Student: The target is a C-type lysozyme inhibitor domain-containing protein from Alphaproteobacteria: MRKIYKGCYIVLISIFFSGCFGEDEKAKAPKKDHIFVQNDGVENFKVDVQNRVKDKVLVPFRETVKIEFLATKTKTVLVKTKSQDPNWNDCSIAMQVGQTLIVYRKYESIECRAE

The starting antibody Fv, numbered sequentially along each chain, is: VH: EVQLVESGGGLVQPGGSLRLSCAASGFTFSNAYMNWVRQAPGKGLEWVGEINAEYNSYTTHYAESVKGRFTISRDDSKNSLYLQMNSLKTEDTAVYYCARNPEPGGNSGGYDDGSNPWGQGTTVTVSS VL: DIVMTQTPLSLSVTPGQPASISCKSSQSLYDDFWGDALNWVLQKPGQSPQRLIYEASKRASGVPDRFSGSGSGTDFTLKISRVEAEDVGVYYCMQSYKGWTFGQGTKLEIK

This is the structural model for those sequences.
């Protein structure tokens, strides 16, 4: 079932990945869901979309990344963030596929919301 | 191409002061954490300190051997890093390097791109 | 404070033979999101330091594949599969977890 990615790979990262390219085999492309993650002016952090992605995804200062993963019947995902600085709190939130997670500083804490 | 160029080294007497500069190019300097590292003649590498970026208030940290005597600062509008050295001692004699933190803060605003993050060094000699 | 201990401190290697350098930290450098904050740095004679390995096992740009890093947590190893004359210099491990701390260095010589 893993022959749909000839000459490509899925590193589920923002706008830098669009889809598979070489079409030497008749393979039906798997359906994908996504979320967006926006760094709204905080330190770089990594994001884990629990049980949906293999690798944590870097979200640099002031960037927004798109994270793609295989679609399932479940449209709620559990998302965790972690910065490298131990003085920052982590974010842990349930959100719907298609939403944007906004990670931002409010006073002395890091907060997040899905919208 | 990432480039870091140190300057301001020279001969200074014990108790004196000296200010080193590091000119940066080839990456988004304002997002990068920056470090000073020194190497005394015939010795290994010794971390001097770091300065963070604006988004975490330019927080600084220092090795115990220089704390209270050295101050790291930066000017993002000039892509420049500085080391103010006061109350210099003969054991501060070394080649001083500036180095970009291997952590996030590279050209794309936050990932380590694997480039060499070191300058070529400037020599400080503290001697009577 | 994180203490970094390298062994051996000196290494003499016949060209074409492998070399291995060990680095131990006094506390874990591992983070479940960020990986191991362990770097290997080479200083060739008369040159500035240059990074060989970051995140314990990732080769820096332009570094030949005969250099490999391994380990996690507190125990790390740099291996050179076939030493060449250009590999002469002092090898340092360096933690970047909290500030920077260097090991003592390992001087590699050809013999």
């Amino acid at each position: 079932m893993r022959k749909i990615y000839k000459g490509c790979y899925i590193v589920l990262i923002s706008i830098f990945f669009s889809g598979c390219f070489g079409e030497d085999e008749k393979a039906k492309a798997p359906k994908k869901d996504h979320i967006f993650v926006q760094n709204d002016g905080v330190e770089n952090f990594k994001v884990d979309v629990q049980n949906r992605v293999k690798d944590k995804v870097l979200v640099p200062f002031r960037e927004t990344v798109k994270i793609e993963f295989l679609a399932t019947k479940t449209k709620t995902v559990l998302v965790k963030t972690k910065s490298q600085d131990p003085n920052w709190n982590d974010c842990s939130i349930a959100m719907q596929v298609g939403q944007t997670l906004i990670v931002y500083r409010k006073y002395e804490s890091i907060e997040c919301r899905a919208e | 191409e990432v480039q870091l160029v140190e300057s301001g080294g020279g001969l200074v007497q014990p108790g004196g002061s000296l200010r080193l500069s590091c000119a940066a190019s080839g990456f988004t300097f304002s997002n990068a954490y920056m470090n000073w590292v020194r190497q005394a003649p015939g010795k290994g590498l010794e971390w001097v300190g770091e300065i963070n970026a604006e988004y975490n208030s330019y927080t600084t940290h220092y090795a115990e051997s220089v704390k209270g005597r050295f101050t790291i600062s930066r000017d993002d509008s000039k892509n420049s890093l500085y080391l103010q050295m006061n109350s210099l001692k003969t054991e501060d004699t070394a080649v001083y390097y500036c180095a970009r933190n291997p952590e996030p803060g590279g050209n794309s605003g936050g990932y380590d791109d694997g480039s060499n993050p070191w300058g070529q060094g400037t020599t400080v000699t503290v001697s009577s | 404070d994180i203490v970094m201990t390298q062994t051996p401190l000196s290494l003499s290697v016949t060209p074409g033979q492998p070399a291995s350098i060990s680095c131990k930290s006094s506390q874990s450098l591992y983070d479940d999101f960020w990986g191991d904050a362990l770097n290997w740095v080479l200083q060739k004679p008369g040159q500035s330091p240059q990074r060989l390995i970051y995140e314990a096992s990732k080769r820096a740009s332009g570094v030949p594949d005969r250099f490999s890093g391994s380990g996690s947590g507190t125990d790390f190893t740099l291996k050179i599969s076939r030493v060449e004359a250009e590999d002469v210099g002092v090898y340092y491990c360096m933690q970047s977890y909290k500030g920077w701390t260097f090991g003592q260095g390992t001087k590699l010589e050809i013999k």

Tutor: All structures and outcomes here are computed predictions of the interface, with no experiment behind them.

Student: What does VH Asn52Arg do?

Tutor: Its predicted effect is positive. Asn52, in CDR-H2, has no stable partner, whereas arginine rests against target Asp85 and forms a salt bridge with it as the pose shifts. A positive charge probably suits this acidic spot. The variant becomes the working design.

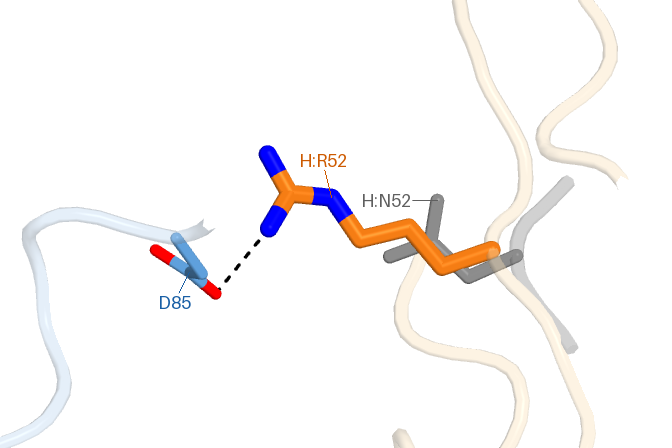
VH Asn52Arg beside target Asp85, with the old side chain gray, the new one orange and the target blue. Throughout, dashed lines are the polar contacts of just the one model drawn; some don't hold up in repeat predictions, and the text doesn't count them.

Student: And VH Gly105Asp + VL Asp32Glu + VL Phe33Trp?

Tutor: The predicted effect is negative, so the working design stays. In CDR-L1, tryptophan keeps phenylalanine's contacts, but Glu32 gives up a salt bridge to target Lys82 and a backbone hydrogen bond to target Lys56. The pose moves, and VL Asp31 no longer lies against Lys82. VH Asp105, in CDR-H3, only grazes target Leu58. The looser hold on Lys82 may be the cost.

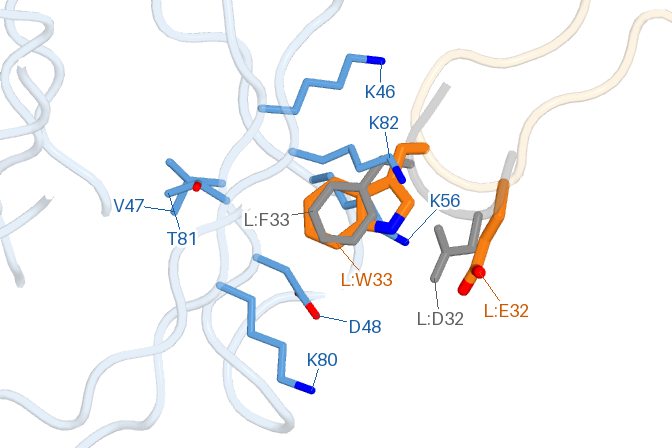
VL Phe33Trp + VL Asp32Glu with target Lys46, Lys56, Lys82 and their neighbours.

Student: How does VH Gly106Met + VL Asp32Tyr + VL Trp34Leu fare?

Tutor: Its predicted effect is strongly negative. No reliable pose emerges, so the new contacts are unknown. In the working design, VL Trp34 lies against target Asn44, Phe45, Lys46, Leu58, Ser83 and Gln84, and hydrogen bonds to the backbone of Lys82 and Ser83. Leucine lacks its broad ring and side-chain donor, while Tyr32 removes a charge facing Lys82. Either could matter, as could adding bulk at VH Gly106.

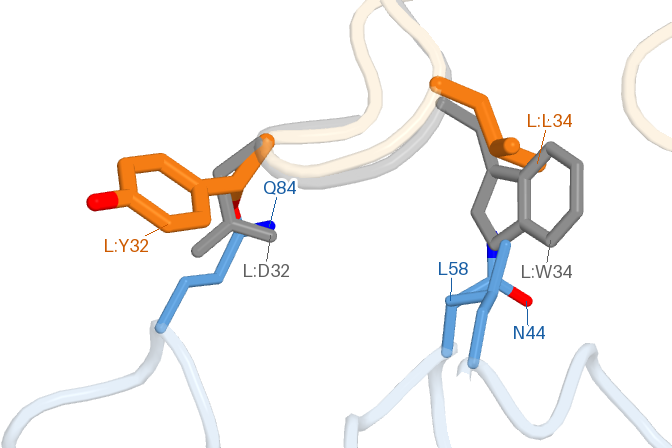
VL Trp34Leu + VL Asp32Tyr near target Asn44, Leu58 and Gln84, with the old binder laid onto the new pose.

Student: What about VH Asn56Lys + VL Asp32Glu + VL Phe33Trp?

Tutor: That has a large negative predicted effect. VH Lys56 replaces a hydrogen bond to target Glu43 with salt bridges to Glu43 and Asp85, and VL Trp33 keeps the old ring's contacts. But the pose shifts, and VL positions 31 and 32 both lose their salt bridges to target Lys82. The new charge pairs apparently fail to compensate.

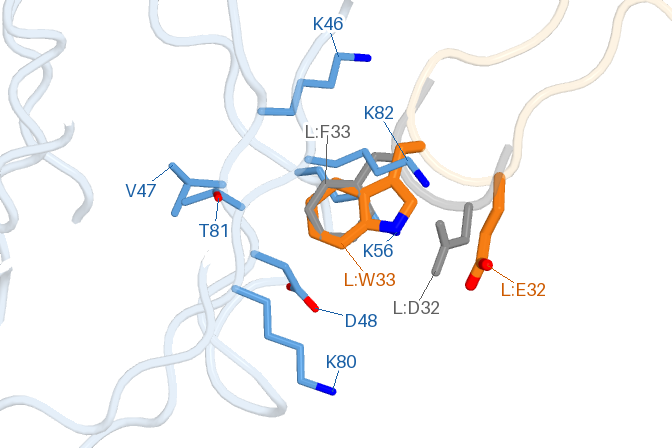
VL Phe33Trp + VL Asp32Glu among target residues including Lys46, Asp48 and Lys82.

Student: What happens with VL Phe33Asp alone?

Tutor: The predicted effect is sharply negative, and the binder cannot be placed with confidence. Phe33 sits against target Lys46, Val47, Asp48, Lys56, Lys80, Thr81 and Lys82, with a backbone hydrogen bond to Lys46. So many lysines might seem to invite an acid, but their long hydrocarbon stems also make a good bed for a ring. Aspartate is probably too small and polar to fill it.

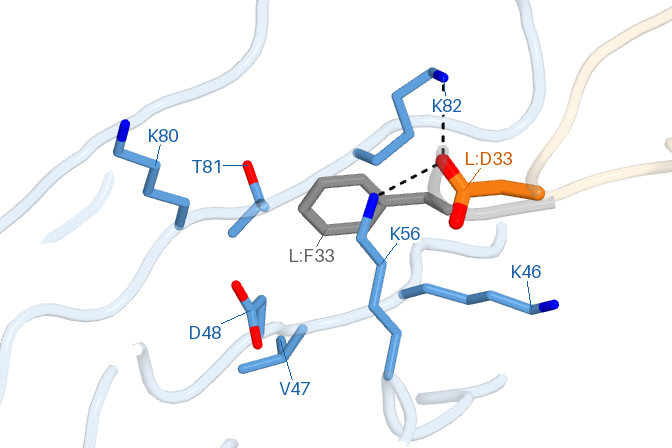
VL Phe33Asp with target Lys46, Val47, Asp48, Lys56, Lys80, Thr81 and Lys82.

Student: And VH Tyr33Asn + VH Gly105Leu + VL Trp34Glu?

Tutor: A strongly negative effect is predicted, with no trustworthy pose. The substitutions remove the VH tyrosine that hydrogen bonds to target Glu43, enlarge a glycine with no steady partner, and put an acid in place of the well-packed VL tryptophan. Losing that ring is a plausible cause, though it is not isolated.

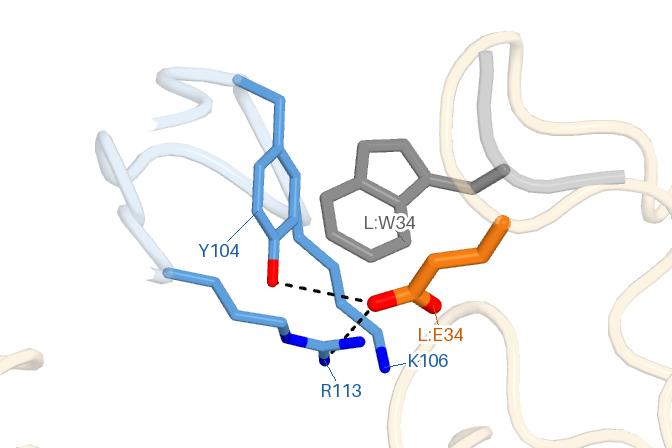
VL Trp34Glu with target Tyr104, Lys106 and Arg113, the old binder overlaid on the new pose.

Student: What of VH Tyr33Asn + VH Gly105Asp + VH Gly106Pro + VL Asp32Glu?

Tutor: Here the predicted effect is positive, and all four enter the working design. VH Pro106 meets target Pro60, where glycine had no lasting contact. Elsewhere, VH Pro104 reaches target Leu58, VH Gly109 makes a backbone hydrogen bond to target Lys46, and VL Tyr97 settles on target Pro86. VL Glu32 moves its salt bridge from target Lys82 to Lys56, though it nears the like-charged Asp48. VH Asn33 loses the bond to target Glu43, and VH Asp105 only brushes Leu58. Proline may stiffen CDR-H3 in a useful shape, but no single substitution can take the credit.

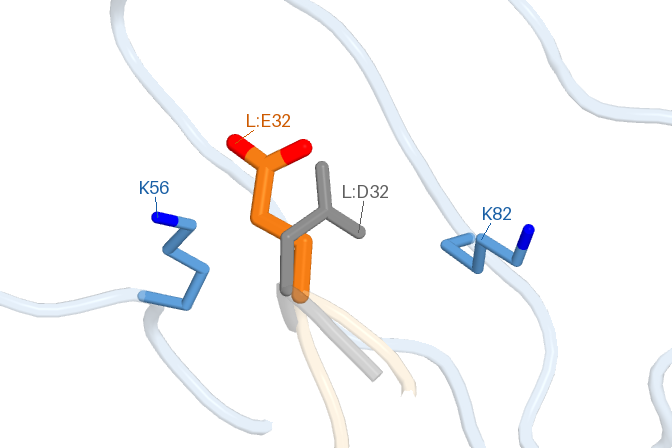
VL Asp32Glu with target Lys56 and Lys82.

Student: How about VH Asn33Tyr + VH Asp105Gly + VL Lys98Arg?

Tutor: The predicted effect is negative. VH Tyr33 regains its bond to target Glu43, and VH Gly105 makes a backbone hydrogen bond to target Gln84. However, VL Arg98 loses lysine's contact with target Pro86, and VH Ser57, Pro106 and Gly109 let go of target Arg105, Pro60 and Lys46, respectively. Those losses seem to outweigh the gains.

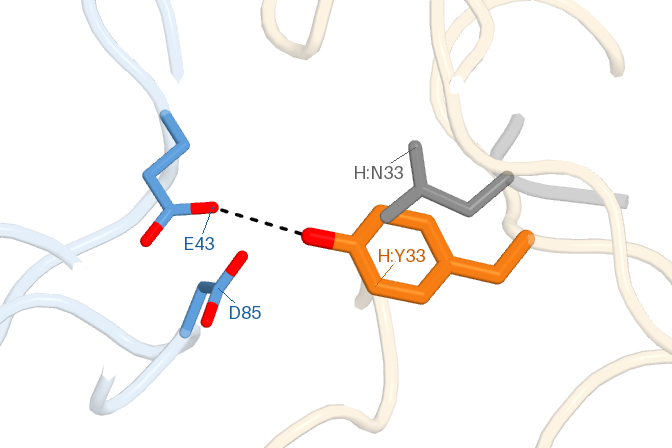
VH Asn33Tyr near target Glu43 and Asp85.

Student: What does VH Tyr55Gly + VH Asp105Val + VH Gly109Asp give?

Tutor: A positive predicted effect, making it the working design. Tyr55 lay against target Val42, Glu43 and Phe61. Glycine instead bonds backbone to backbone with Glu43 and makes a backbone hydrogen bond to target Arg105. VH Glu54 gains contact with Phe61, while VH Asn56 and Glu103 gain hydrogen bonds to target Asp85 and Gln84, respectively. Neither Val105 nor Asp109 holds the target steadily, and VH Pro104 leaves target Leu58. Removing the ring may let CDR-H2 sit closer, although the substitutions cannot be separated.

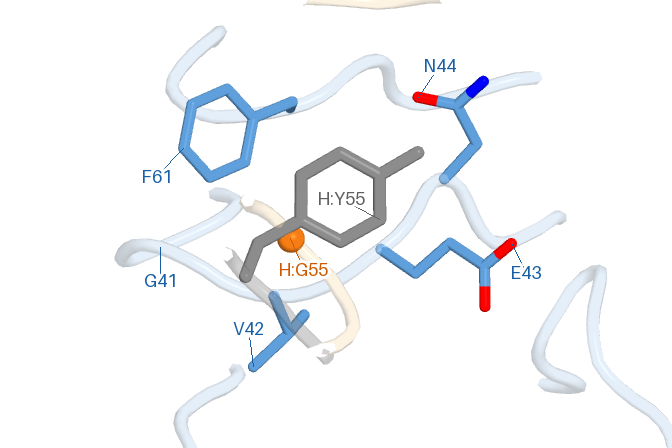
VH Tyr55Gly beside target Gly41 to Asn44 and Phe61.

Student: And VH Asn31Tyr?

Tutor: The predicted effect is about neutral, so asparagine stays. This CDR-H1 position goes from skimming target Phe61 to packing against it, but the hydrogen bonds from VH Gly55 to target Arg105 and from VH Glu103 to target Gln84 disappear. The changes may simply cancel.

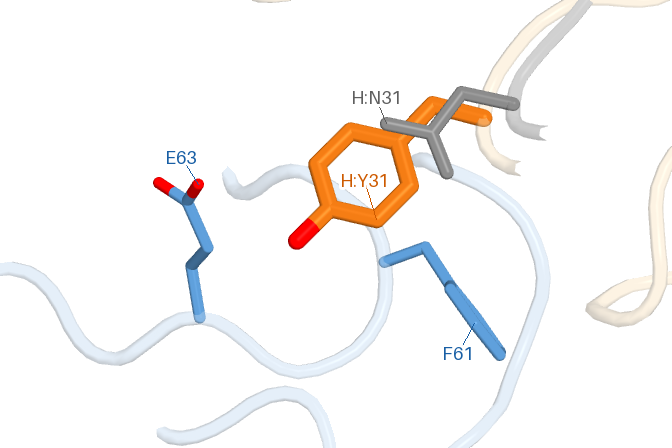
VH Asn31Tyr with target Phe61 and Glu63.

Student: What about VH Ser57Arg + VH Glu103Arg + VL Phe33Tyr + VL Tyr97Lys?

Tutor: The effect is predicted to be strongly negative, with no dependable pose to inspect. In the working design, VH Ser57 bonds to target Arg105, so an arginine there could be repelled. The other substitutions alter the partners of target Gln84 and Pro86 and add a hydroxyl to the closely surrounded VL Phe33. Which matters most is unclear.

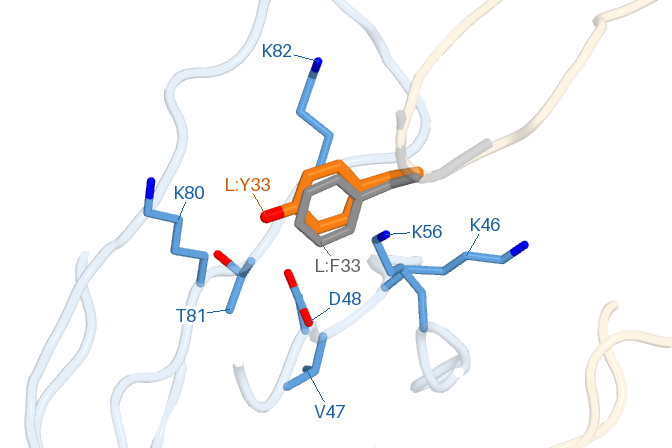
VL Phe33Tyr amid target Lys46 to Asp48, Lys56 and Lys80 to Lys82.

Student: How does VH Asn33Tyr + VH Asn56Lys + VL Phe33Trp compare?

Tutor: It has a large negative predicted effect. VH Asn56 hydrogen bonds to target Glu43, Asp85 and Trp88, whereas lysine merely leans on the latter two. VH Gly55 loses its backbone bond to Glu43, VH Glu54 leaves target Phe61, and VH Glu103 loses its bond to target Gln84. VH Tyr33 bonds to Glu43 and VL Trp33 keeps the ring's contacts, so the disturbed CDR-H2 network is the likeliest explanation.

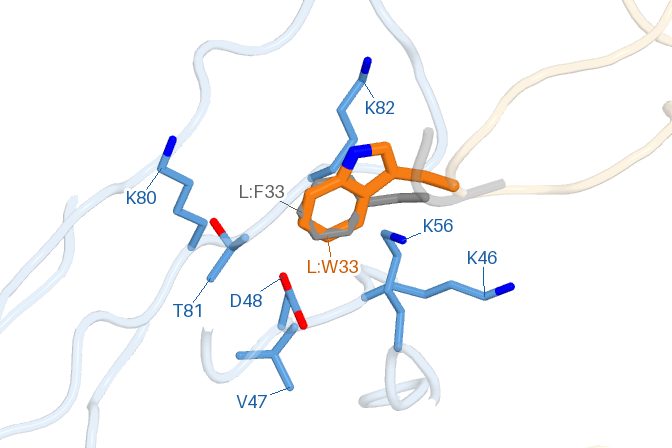
VL Phe33Trp with target residues including Lys46, Val47, Lys80 and Lys82.

Student: And VH Arg52Lys?

Tutor: The prediction is essentially unchanged, and arginine is kept. Arg52 now forms salt bridges with target Glu43 and Asp85, while lysine hardly reaches Asp85, so the contacts alone do not explain the tie. Perhaps a positive charge near these acids is enough, which would also fit arginine's advantage over asparagine.

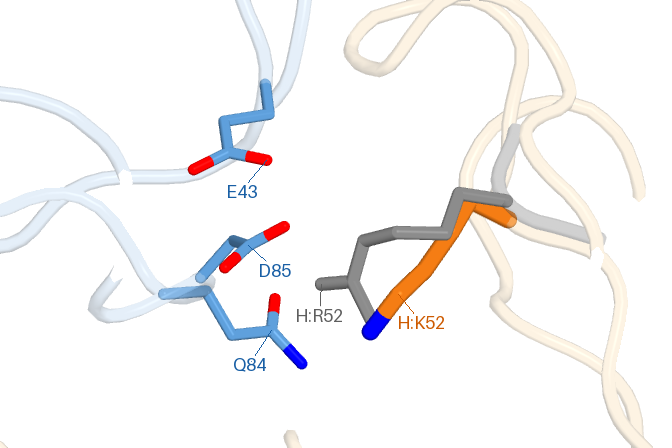
VH Arg52Lys near target Glu43, Gln84 and Asp85.

Student: What comes of VH Asn56Lys + VH Ser57Gly + VH Pro106Arg + VL Glu32Asp?

Tutor: A negative predicted effect. Salt bridges appear from VH Lys56 to target Glu43 and Asp85, from VH Arg106 to target Glu63, and from VL Asp32 to target Lys82. Yet proline's packing against target Leu58 and Pro60 goes, along with Asn56's hydrogen bonds and those to target Arg105 and Gln84. Exposed charge pairs compete with water and may be a poor exchange for a close fit.

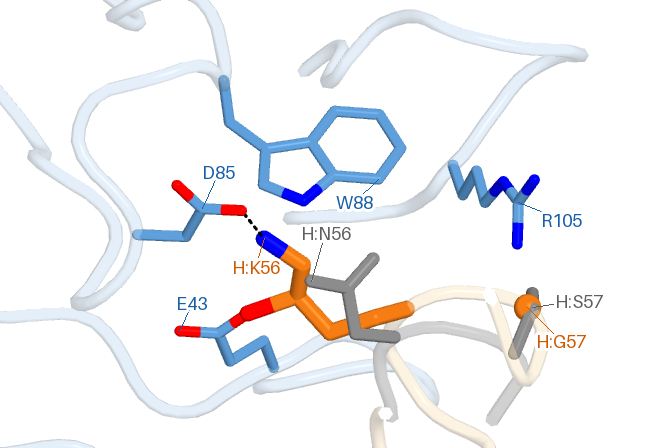
VH Asn56Lys + VH Ser57Gly with target Glu43, Asp85, Trp88 and Arg105.

Student: And VH Gly55Tyr + VL Asp31Asn + VL Tyr97Arg?

Tutor: The predicted effect is strongly negative. VH Tyr55 again covers target Val42, Glu43 and Phe61, but the backbone bond to Glu43 is gone, as is VH Asn56's bond to target Asp85. VL Asn31 trades the salt bridge with target Lys82 for a hydrogen bond to the backbone of Ser83, and VL Arg97 scarcely meets target Pro86. Both chains may contribute to the decline.

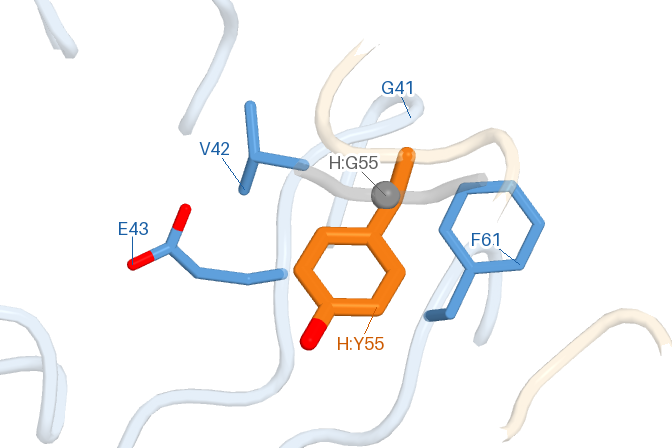
VH Gly55Tyr beside target Gly41, Val42, Glu43 and Phe61.

Student: Which design is best overall?

Tutor: The working design, which carries VH Tyr33Asn + VH Asn52Arg + VH Tyr55Gly + VH Gly105Val + VH Gly106Pro + VH Gly109Asp + VL Asp32Glu. Relative to the start, the predicted effect is strongly positive, and the interface is modelled with confidence.

Its sequence is: VH: EVQLVESGGGLVQPGGSLRLSCAASGFTFSNANMNWVRQAPGKGLEWVGEIRAEGNSYTTHYAESVKGRFTISRDDSKNSLYLQMNSLKTEDTAVYYCARNPEPVPNSDGYDDGSNPWGQGTTVTVSS VL: DIVMTQTPLSLSVTPGQPASISCKSSQSLYDEFWGDALNWVLQKPGQSPQRLIYEASKRASGVPDRFSGSGSGTDFTLKISRVEAEDVGVYYCMQSYKGWTFGQGTKLEIK

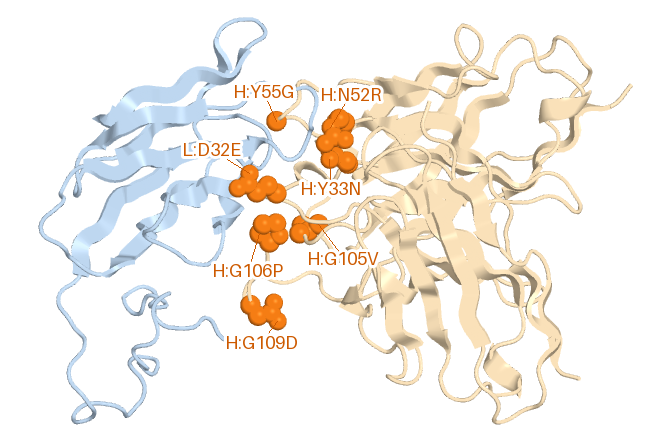
The final complex, with the target pale blue, the binder pale orange and side chains that differ from the start as orange spheres.

Student: So what does this target want from a binder?

Tutor: The predictions favor aromatic anchors in CDR-L1: VL Phe33 among the target's lysine stems and VL Trp34 beside it, with an acid at VL 31 for target Lys82. In CDR-H2, they favor a positive charge at VH 52 near target Glu43 and Asp85, then compact VH Gly55, Asn56 and Ser57, which together hydrogen bond to those acids, Trp88 and Arg105. VH Pro106 and VL Tyr97 lay rings against target Pro60 and Pro86, and VH Glu103 supplies a polar partner for target Gln84.

They argue most directly against aspartate at VL 33. Variants that enlarge that ring, replace VL Trp34 or Tyr97, or put lysine at VH 56 also fare worse, though always alongside other substitutions. On this surface, the predictions favor preserving ring packing and close hydrogen bonds over adding salt bridges at their expense.